How does an antibody grip a surface that is both charged and greasy? This site on bacterial large ribosomal subunit protein bL17 sets hydrophobic strand residues among lysines and glutamates, beside a polar loop. All structures and binding effects here come from computation rather than experiment.

The target: MRHRKDIRKLGRTKAHRKALIRNMAISFFQYGKIETTESKAKELKRTVESIISLGKKGDLASYRKINAIINHKPTLKKIKEIAERYKDRNGGYTQIIKLSSRKGDNAEQAIIKLV

The starting antibody Fv: VH: QVQLVQSGAEVKKPGSSVKVSCKASGGTLRNSKISWVRQAPGQGLEWMGWIISSFDVINYAQKFQGRVIITADESSNTAYMELNSLKSEDTAVYYCAKQKLEVYTGGREQPADNKEIWGQGTMVTVSS VL: DIVLTQTPLSLPVSLGDQASISCRSSQSLLNSNGNNYLHWYLQKPGQSPKLLIYKGSNRASGVPDRFSGSGSGTDFTLKISRVEAEDLGVYFCSQTFSPEDYTFGAGTKLELK

Backbone model:
Amino acid sequence: MRHRKDIRKLGRTKAHRKALIRNMAISFFQYGKIETTESKAKELKRTVESIISLGKKGDLASYRKINAIINHKPTLKKIKEIAERYKDRNGGYTQIIKLSSRKGDNAEQAIIKLV
Amino acid sequence: QVQLVQSGAEVKKPGSSVKVSCKASGGTLRNSKISWVRQAPGQGLEWMGWIISSFDVINYAQKFQGRVIITADESSNTAYMELNSLKSEDTAVYYCAKQKLEVYTGGREQPADNKEIWGQGTMVTVSS
Amino acid sequence: DIVLTQTPLSLPVSLGDQASISCRSSQSLLNSNGNNYLHWYLQKPGQSPKLLIYKGSNRASGVPDRFSGSGSGTDFTLKISRVEAEDLGVYFCSQTFSPEDYTFGAGTKLELK
Repeated sequence: MRHRKDIRKLGRTKAHRKALIRNMAISFFQYGKIETTESKAKELKRTVESIISLGKKGDLASYRKINAIINHKPTLKKIKEIAERYKDRNGGYTQIIKLSSRKGDNAEQAIIKLV
Repeated sequence: QVQLVQSGAEVKKPGSSVKVSCKASGGTLRNSKISWVRQAPGQGLEWMGWIISSFDVINYAQKFQGRVIITADESSNTAYMELNSLKSEDTAVYYCAKQKLEVYTGGREQPADNKEIWGQGTMVTVSS
Repeated sequence: DIVLTQTPLSLPVSLGDQASISCRSSQSLLNSNGNNYLHWYLQKPGQSPKLLIYKGSNRASGVPDRFSGSGSGTDFTLKISRVEAEDLGVYFCSQTFSPEDYTFGAGTKLELK
């Protein structure tokens, strides 16, 4: 009898998590910050900083990789601006702070923003 | 040795406004929560709101929503609390308090400091 | 609003006594992350409040180990193993469970017999 979650079941949510992270990244680049759960903020941080690093490289292959993740033209323009802003910085483009619980939702909340 | 120094005592008429300042010295407001708490004479403590200025996040107690404005100026390292439409029951000592928050940057995590620092308090008296 | 009820409201002691203060919350302060968002403060006469215990049982920086916090959910206790003269004053519990709803207990005055 399986008491533990099926590893195949966890793999099936992978596509859903990719779409969630993509949509959060679009919102993040548009507004410069978002509020979400701590776990989602940490996952988003990895994606966003990878995208900024690619944007700083600026070559065609890098922007093809960004477009494969984002596929949203207004956001690609924003990423170019943000990459130029951080051209002299090596990593650490975002910060996360932890908040207390949200009302009606006991999950610990966080805010992630551009530095 | 971070300290919070608040502006001096004020006497106000009903219907006016007061703006109390809270300046951090020996430290920074960045990545900190600044809370405002008041204490009427002989009474307990009442939370008014907080700000995290580096993240542009503000929360107000429902009781004060619409009357209180909490701001911060990182360049002067000063937080402000403005209370409008003053009444006699707003007579209290107003405190600011600073808590350093846990911040995660650049792949290196900075742990929260378990310190909380309070200003000396500002007496605001509302009388005709 | 989350109501915090402190008992007793006044606690007369002799120096060296053990003291115990109760704080009861109108709703659970236990977050799904395992943290209790209940804190304890001491306000000495003429002074600002000072944090003693955060998140139920953690001593703040510089707080002596004679102070301990316990409890979870709705029932919390602050204990002082041996009261010293500098421990006299008013003790408040405080909750920060939701970002927009912070509240304090009415206070417990620790005073000499």

Numbering is sequential along each chain. Residues marked VH or VL belong to the binder, and all others to the target. Each variant is compared with the reference, the best design so far.

## VH 57, VL 31 and VL 102

VH Val57 rests on Ile111, VL Asn31 hydrogen-bonds to Ser101 and the Asn106 backbone, and VL Tyr102 grazes Ser100. What follows from VH Val57 to Ile, VL Asn31 to Phe and VL Tyr102 to Trp?

The variant underperforms in silico and finds no reliable pose. Lost hydrogen bonding or added bulk could be responsible.

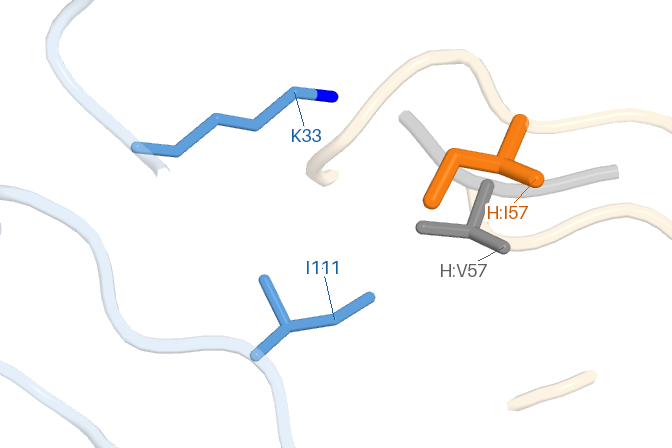
VH Val57 to Ile near Lys33 and Ile111, overlaid on the earlier pose, with the old side chain gray, the new orange and target residues blue. Here and below, any dashes link polar atoms that lie close in one sampled model; the text counts only contacts that most of the models share.

## VH 101 and 104

What about VH Leu101 to Tyr with VH Tyr104 to Thr? The leucine brushes Ile97, while the tyrosine lies against Lys45 and Ile96 and pairs with the Ile96 backbone.

The pair is predicted to weaken binding. With no dependable pose, the cause remains open.

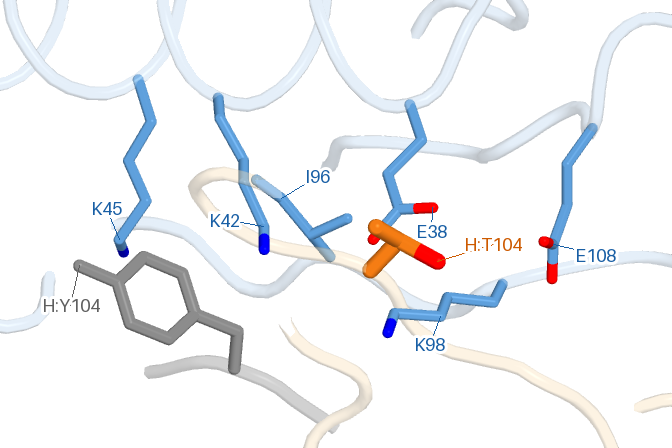
VH Tyr104 to Thr near Lys42, Lys45 and Ile96, overlaid on the earlier pose.

## VL 33

VL Asn33 hydrogen-bonds to Glu108. How does VL Asn33 to Lys fare on this lysine-rich target?

It is predicted to boost binding and becomes the reference. The lysine packs against Glu108 and forms a salt bridge with Glu38, which probably outweighs repulsion from nearby Lys98. Even a basic protein offers local acidic partners.

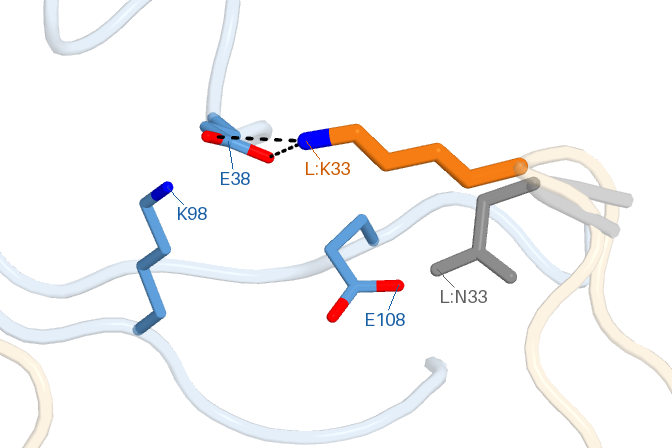
VL Asn33 to Lys with Glu38, Lys98 and Glu108.

## VL 37

VL Tyr37 leans on Ser100 and hydrogen-bonds to Glu108. What does VL Tyr37 to Thr do?

The modelled interface deteriorates. Threonine makes no lasting contact, and two nearby hydrogen bonds to Ser101 vanish. It keeps a hydroxyl but presumably lacks the reach.

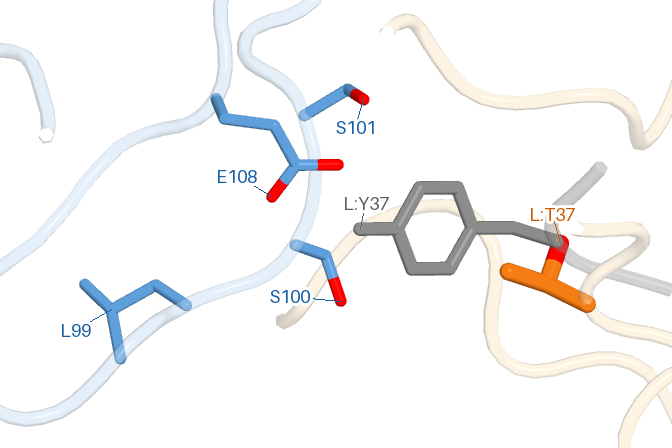
VL Tyr37 to Thr with Ser100, Ser101 and Glu108.

## VH 104

What happens with VH Tyr104 to Glu alone, replacing the ring that touches Lys45 and Ile96?

Predicted binding is about the same, and the reference stays. Glutamate keeps the backbone pairing with Ile96 and forms a salt bridge with Lys45, apparently an even trade for the ring.

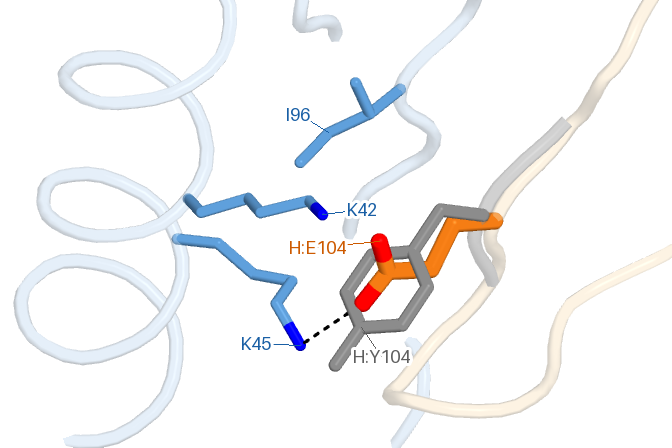
VH Tyr104 to Glu with Lys42, Lys45 and Ile96.

## VH 105, VL 32 and VL 98

VH Thr105 touches Gln95, VL Ser32 hydrogen-bonds to the Asn106 backbone, and VL Ser98 bonds to the Ser101 backbone and touches Lys103. What comes of VH Thr105 to Ile, VL Ser32 to Ile and VL Ser98 to Asp?

Together they are predicted to impair binding. The isoleucines pack against Gln95 and Asn106 respectively, but the aspartate only skims Ser100 and Lys103. Losing both serines' hydrogen bonds is a plausible cause, though no substitution is isolated.

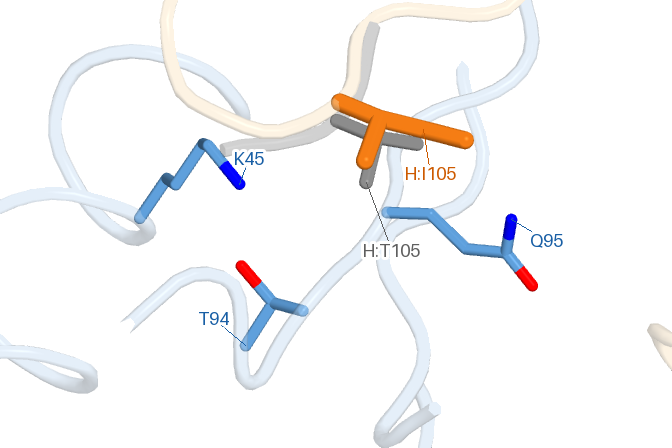
VH Thr105 to Ile with Lys45, Thr94 and Gln95.

## VH 55

VH Phe55 covers Ile97, Ile111 and Lys113, and its backbone bonds to Lys33. What is the effect of VH Phe55 to Trp?

This variant outperforms in silico and is carried forward. Tryptophan keeps those contacts and adds Gln95, Ile96 and Ile112. In this setting, the larger ring probably buries more of the strand surface.

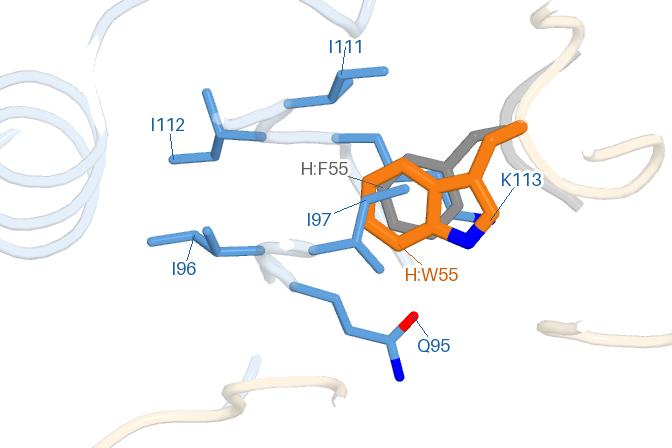
VH Phe55 to Trp with Gln95, Ile97, Ile111 and Lys113.

## VH 109

VH Glu109 forms a salt bridge with Lys42 but sits near the like charge of Glu38. Where does VH Glu109 to Val lead?

It is predicted to diminish binding sharply, and no trustworthy pose emerges. The salt bridge may anchor the loop as it stands, with valine alone offering no replacement.

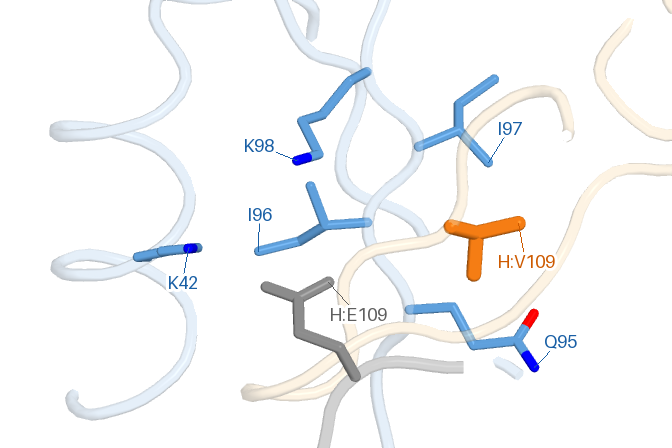
VH Glu109 to Val near Lys42, Ile96 and Lys98, overlaid on the earlier pose.

## VL 31

VL Asn31 now hydrogen-bonds to Ser101 and Glu108 and touches Asn106. How does VL Asn31 to Ile compare?

It is predicted to weaken binding. Isoleucine merely packs on Glu108, and neighboring VL Asn35 loses its own bond to that residue. An exposed carboxylate likely prefers hydrogen-bond donors to hydrocarbon.

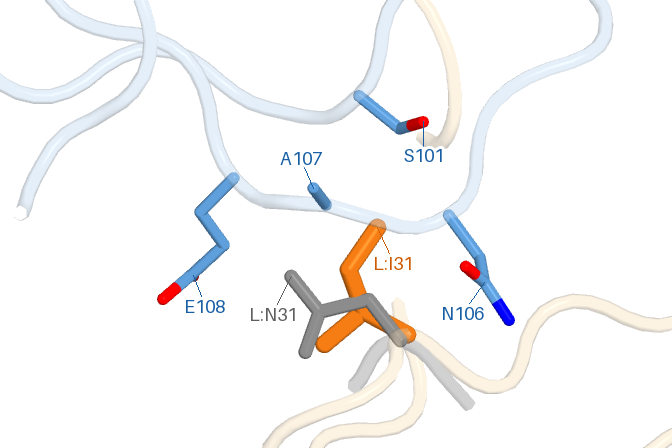
VL Asn31 to Ile with Ser101, Asn106 and Glu108.

## VH 108, 109 and 111

VH Arg108 and VH Pro111 have no stable target contacts, while VH Glu109 pairs with Lys42. What if VH Arg108 to Phe, VH Glu109 to Val and VH Pro111 to Ile come together?

The modelled interface improves, and all three enter the reference. Phenylalanine packs against Lys42, Lys45 and Ile96, while isoleucine lightly meets Ile97, Lys98 and Leu99. Valine rests on Gln95 and Ile97, pairing its backbone with Ile96 and Lys98.

VH Gly107 also pairs with Ile96, and VH Glu102 loses its salt bridge to Lys98. The CDR-H3 loop seems to settle along the target strand in a new way. The valine that was harmful alone evidently depends on its neighbors, so credit goes to the combination.

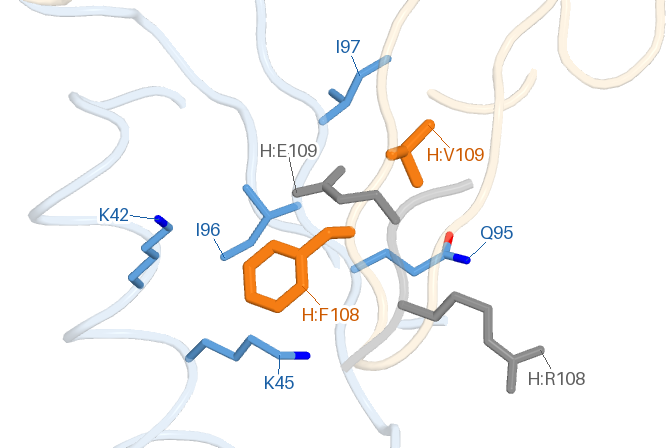
VH Arg108 to Phe and VH Glu109 to Val near Lys42, Lys45, Ile96 and Ile97, with the old binder overlaid on the new pose.

## VL 97

VL Phe97 touches Ser101 and Asn106, and its backbone bonds to Ser100 and Ser101. What does VL Phe97 to Tyr change?

Predicted binding holds level, so phenylalanine stays. Tyrosine keeps the backbone bonds and hydrogen-bonds to Asn106, perhaps gaining little over a bond to water.

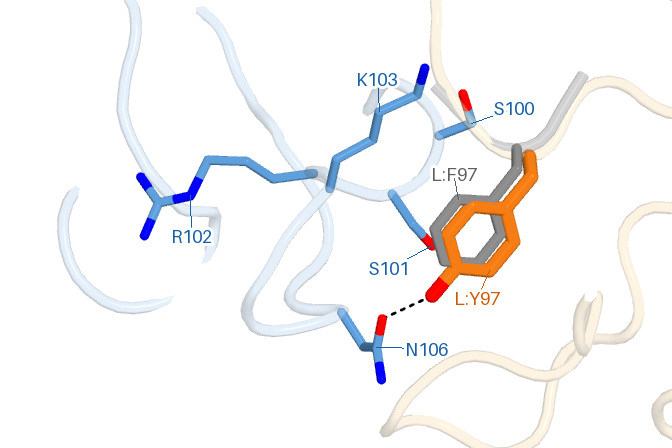
VL Phe97 to Tyr with Ser100, Ser101 and Asn106.

## VL 99 and 100

VL Pro99 touches Leu99, and VL Glu100 has no persistent partner. How do VL Pro99 to His and VL Glu100 to Asp perform?

They are predicted to strengthen binding, and both are kept. Histidine hydrogen-bonds to Glu35 and the Ser100 and Ser101 backbone, and packs against Leu99, Arg102 and Gln109. Aspartate forms a salt bridge with Arg102 and bonds to the Lys103 backbone.

Unlike proline, histidine has a backbone NH to donate, which may help. The new network probably outweighs bonds lost by VL Asn31 and VL Ser32, though neither substitution appears alone.

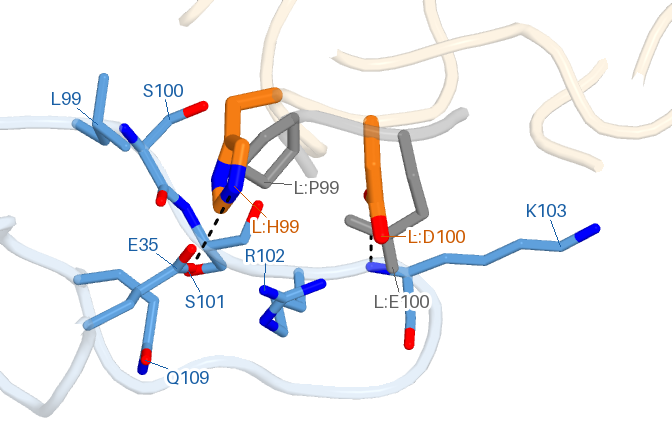
VL Pro99 to His and VL Glu100 to Asp with Glu35, Ser100, Arg102 and Lys103.

## VH 55 again

VH Trp55 spans Gln95, Ile96, Ile97, Ile111 and Lys113. What does VH Trp55 to Phe do now?

The modelled interface is essentially unchanged, and tryptophan remains. Phenylalanine now reaches the same residues, with a backbone bond to Lys33. Tryptophan's earlier advantage apparently depended on its surroundings.

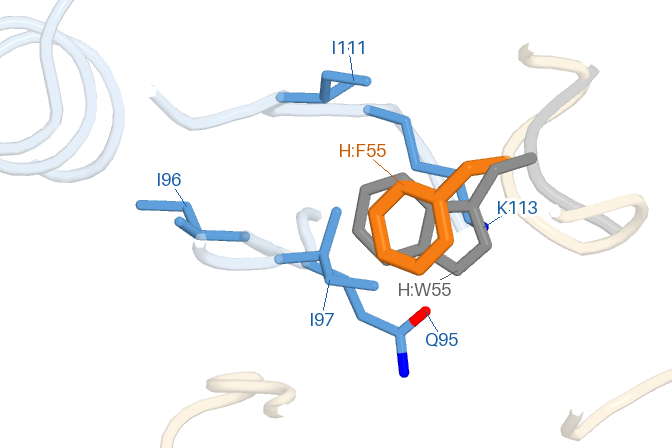
VH Trp55 to Phe with Gln95, Ile97, Ile111 and Lys113.

## VL 100

VL Asp100 engages Arg102 and the Lys103 backbone. What happens when VL Asp100 to Asn removes its charge?

The two perform about equally in silico, and aspartate is retained. Asparagine keeps only the bond to Lys103, suggesting that the salt bridge adds little.

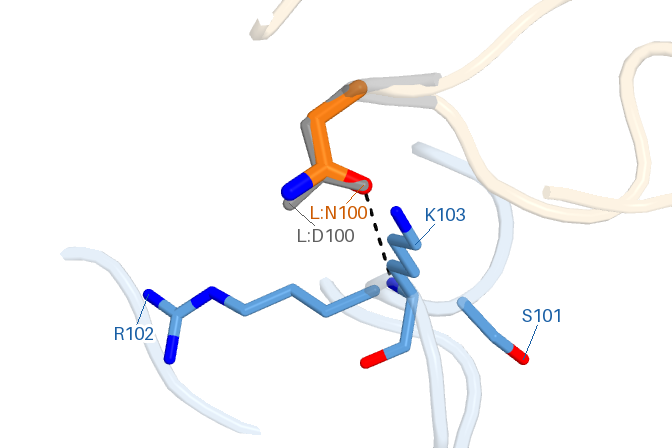
VL Asp100 to Asn with Ser101, Arg102 and Lys103.

## VH 111, VL 33 and VL 37

VH Ile111 packs on Ile97, VL Lys33 pairs with Glu38, and VL Tyr37 meets Ser100 and Glu108. What results from VH Ile111 to Asp, VL Lys33 to Ser and VL Tyr37 to Pro?

The modelled interface deteriorates severely. Serine bonds to Lys98 and Glu108, but aspartate and proline find no steady partners. The pose shifts, and VH Gly107 and VH Phe108 leave Ile96. Removing several supports at once probably explains the size of the loss.

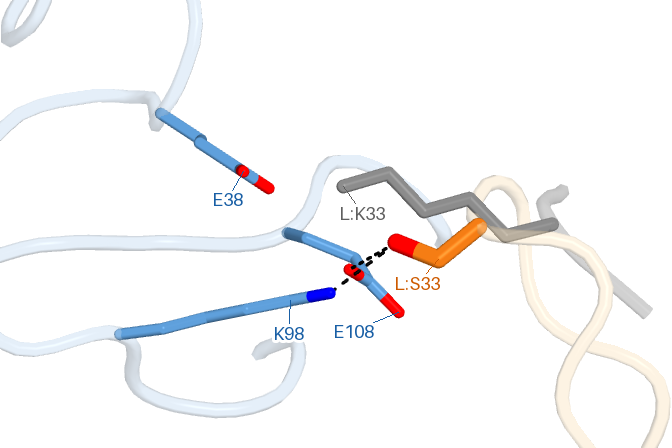
VL Lys33 to Ser with Glu38, Lys98 and Glu108.

## VH 109 again

VH Val109 rests on Gln95 and Ile97 and pairs with the Ile96 and Lys98 backbone. How does VH Val109 to Ala fare?

It is predicted to impair binding. Alanine keeps the backbone pairing and touches Ile97 but loses Gln95. In this remodelled loop, valine's branched side chain likely supplies both packing and a preference for strand shape.

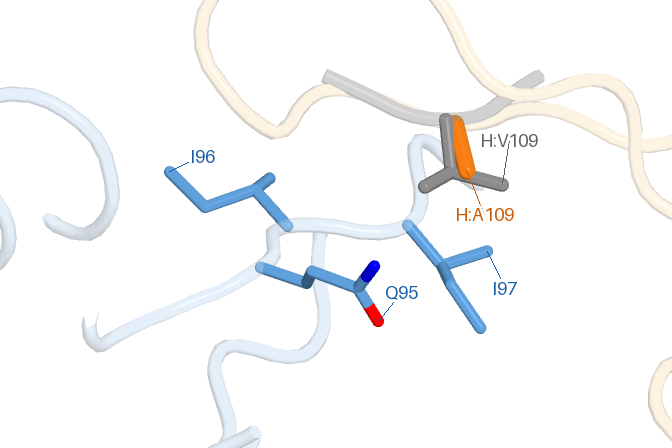
VH Val109 to Ala with Gln95, Ile96 and Ile97.

## What the target wants

The best design carries Trp55, Phe108, Val109 and Ile111 in VH, and Lys33, His99 and Asp100 in VL. It far outperforms the start in silico, with a confidently modelled interface.

Its sequence: VH: QVQLVQSGAEVKKPGSSVKVSCKASGGTLRNSKISWVRQAPGQGLEWMGWIISSWDVINYAQKFQGRVIITADESSNTAYMELNSLKSEDTAVYYCAKQKLEVYTGGFVQIADNKEIWGQGTMVTVSS VL: DIVLTQTPLSLPVSLGDQASISCRSSQSLLNSKGNNYLHWYLQKPGQSPKLLIYKGSNRASGVPDRFSGSGSGTDFTLKISRVEAEDLGVYFCSQTFSHDDYTFGAGTKLELK

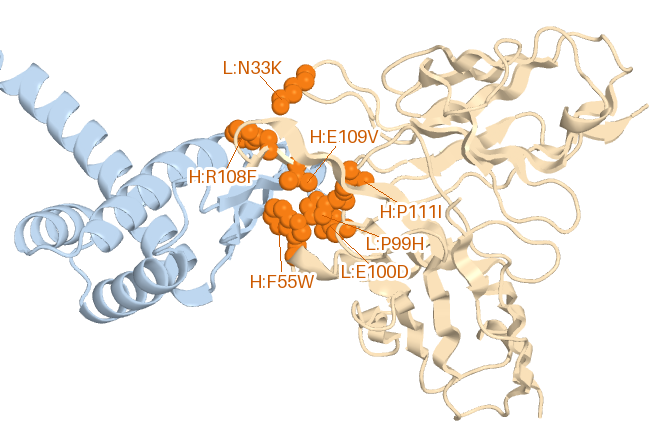
The final complex, with the target pale blue, the binder pale orange and side chains that differ from the start as orange spheres.

The predictions favor hydrophobic cover over the target's strands: an aromatic ring at VH 55, and Phe, Val and Ile together at VH 108, 109 and 111, with backbone pairing to Ile96 and Lys98. Around this core they favor polar partners: lysine at VL 33 for Glu38, and asparagine at VL 31 and tyrosine at VL 37 for Glu108. Along the Ser100 to Lys103 stretch, they favor histidine at VL 99 accompanied by Asp or Asn at VL 100.

They disfavor shortening VL 37, making VL 31 hydrophobic, trimming VH Val109, or replacing VH Glu109 with valine without changing its neighbors. An extra salt bridge or hydrogen bond does not by itself guarantee a predicted gain.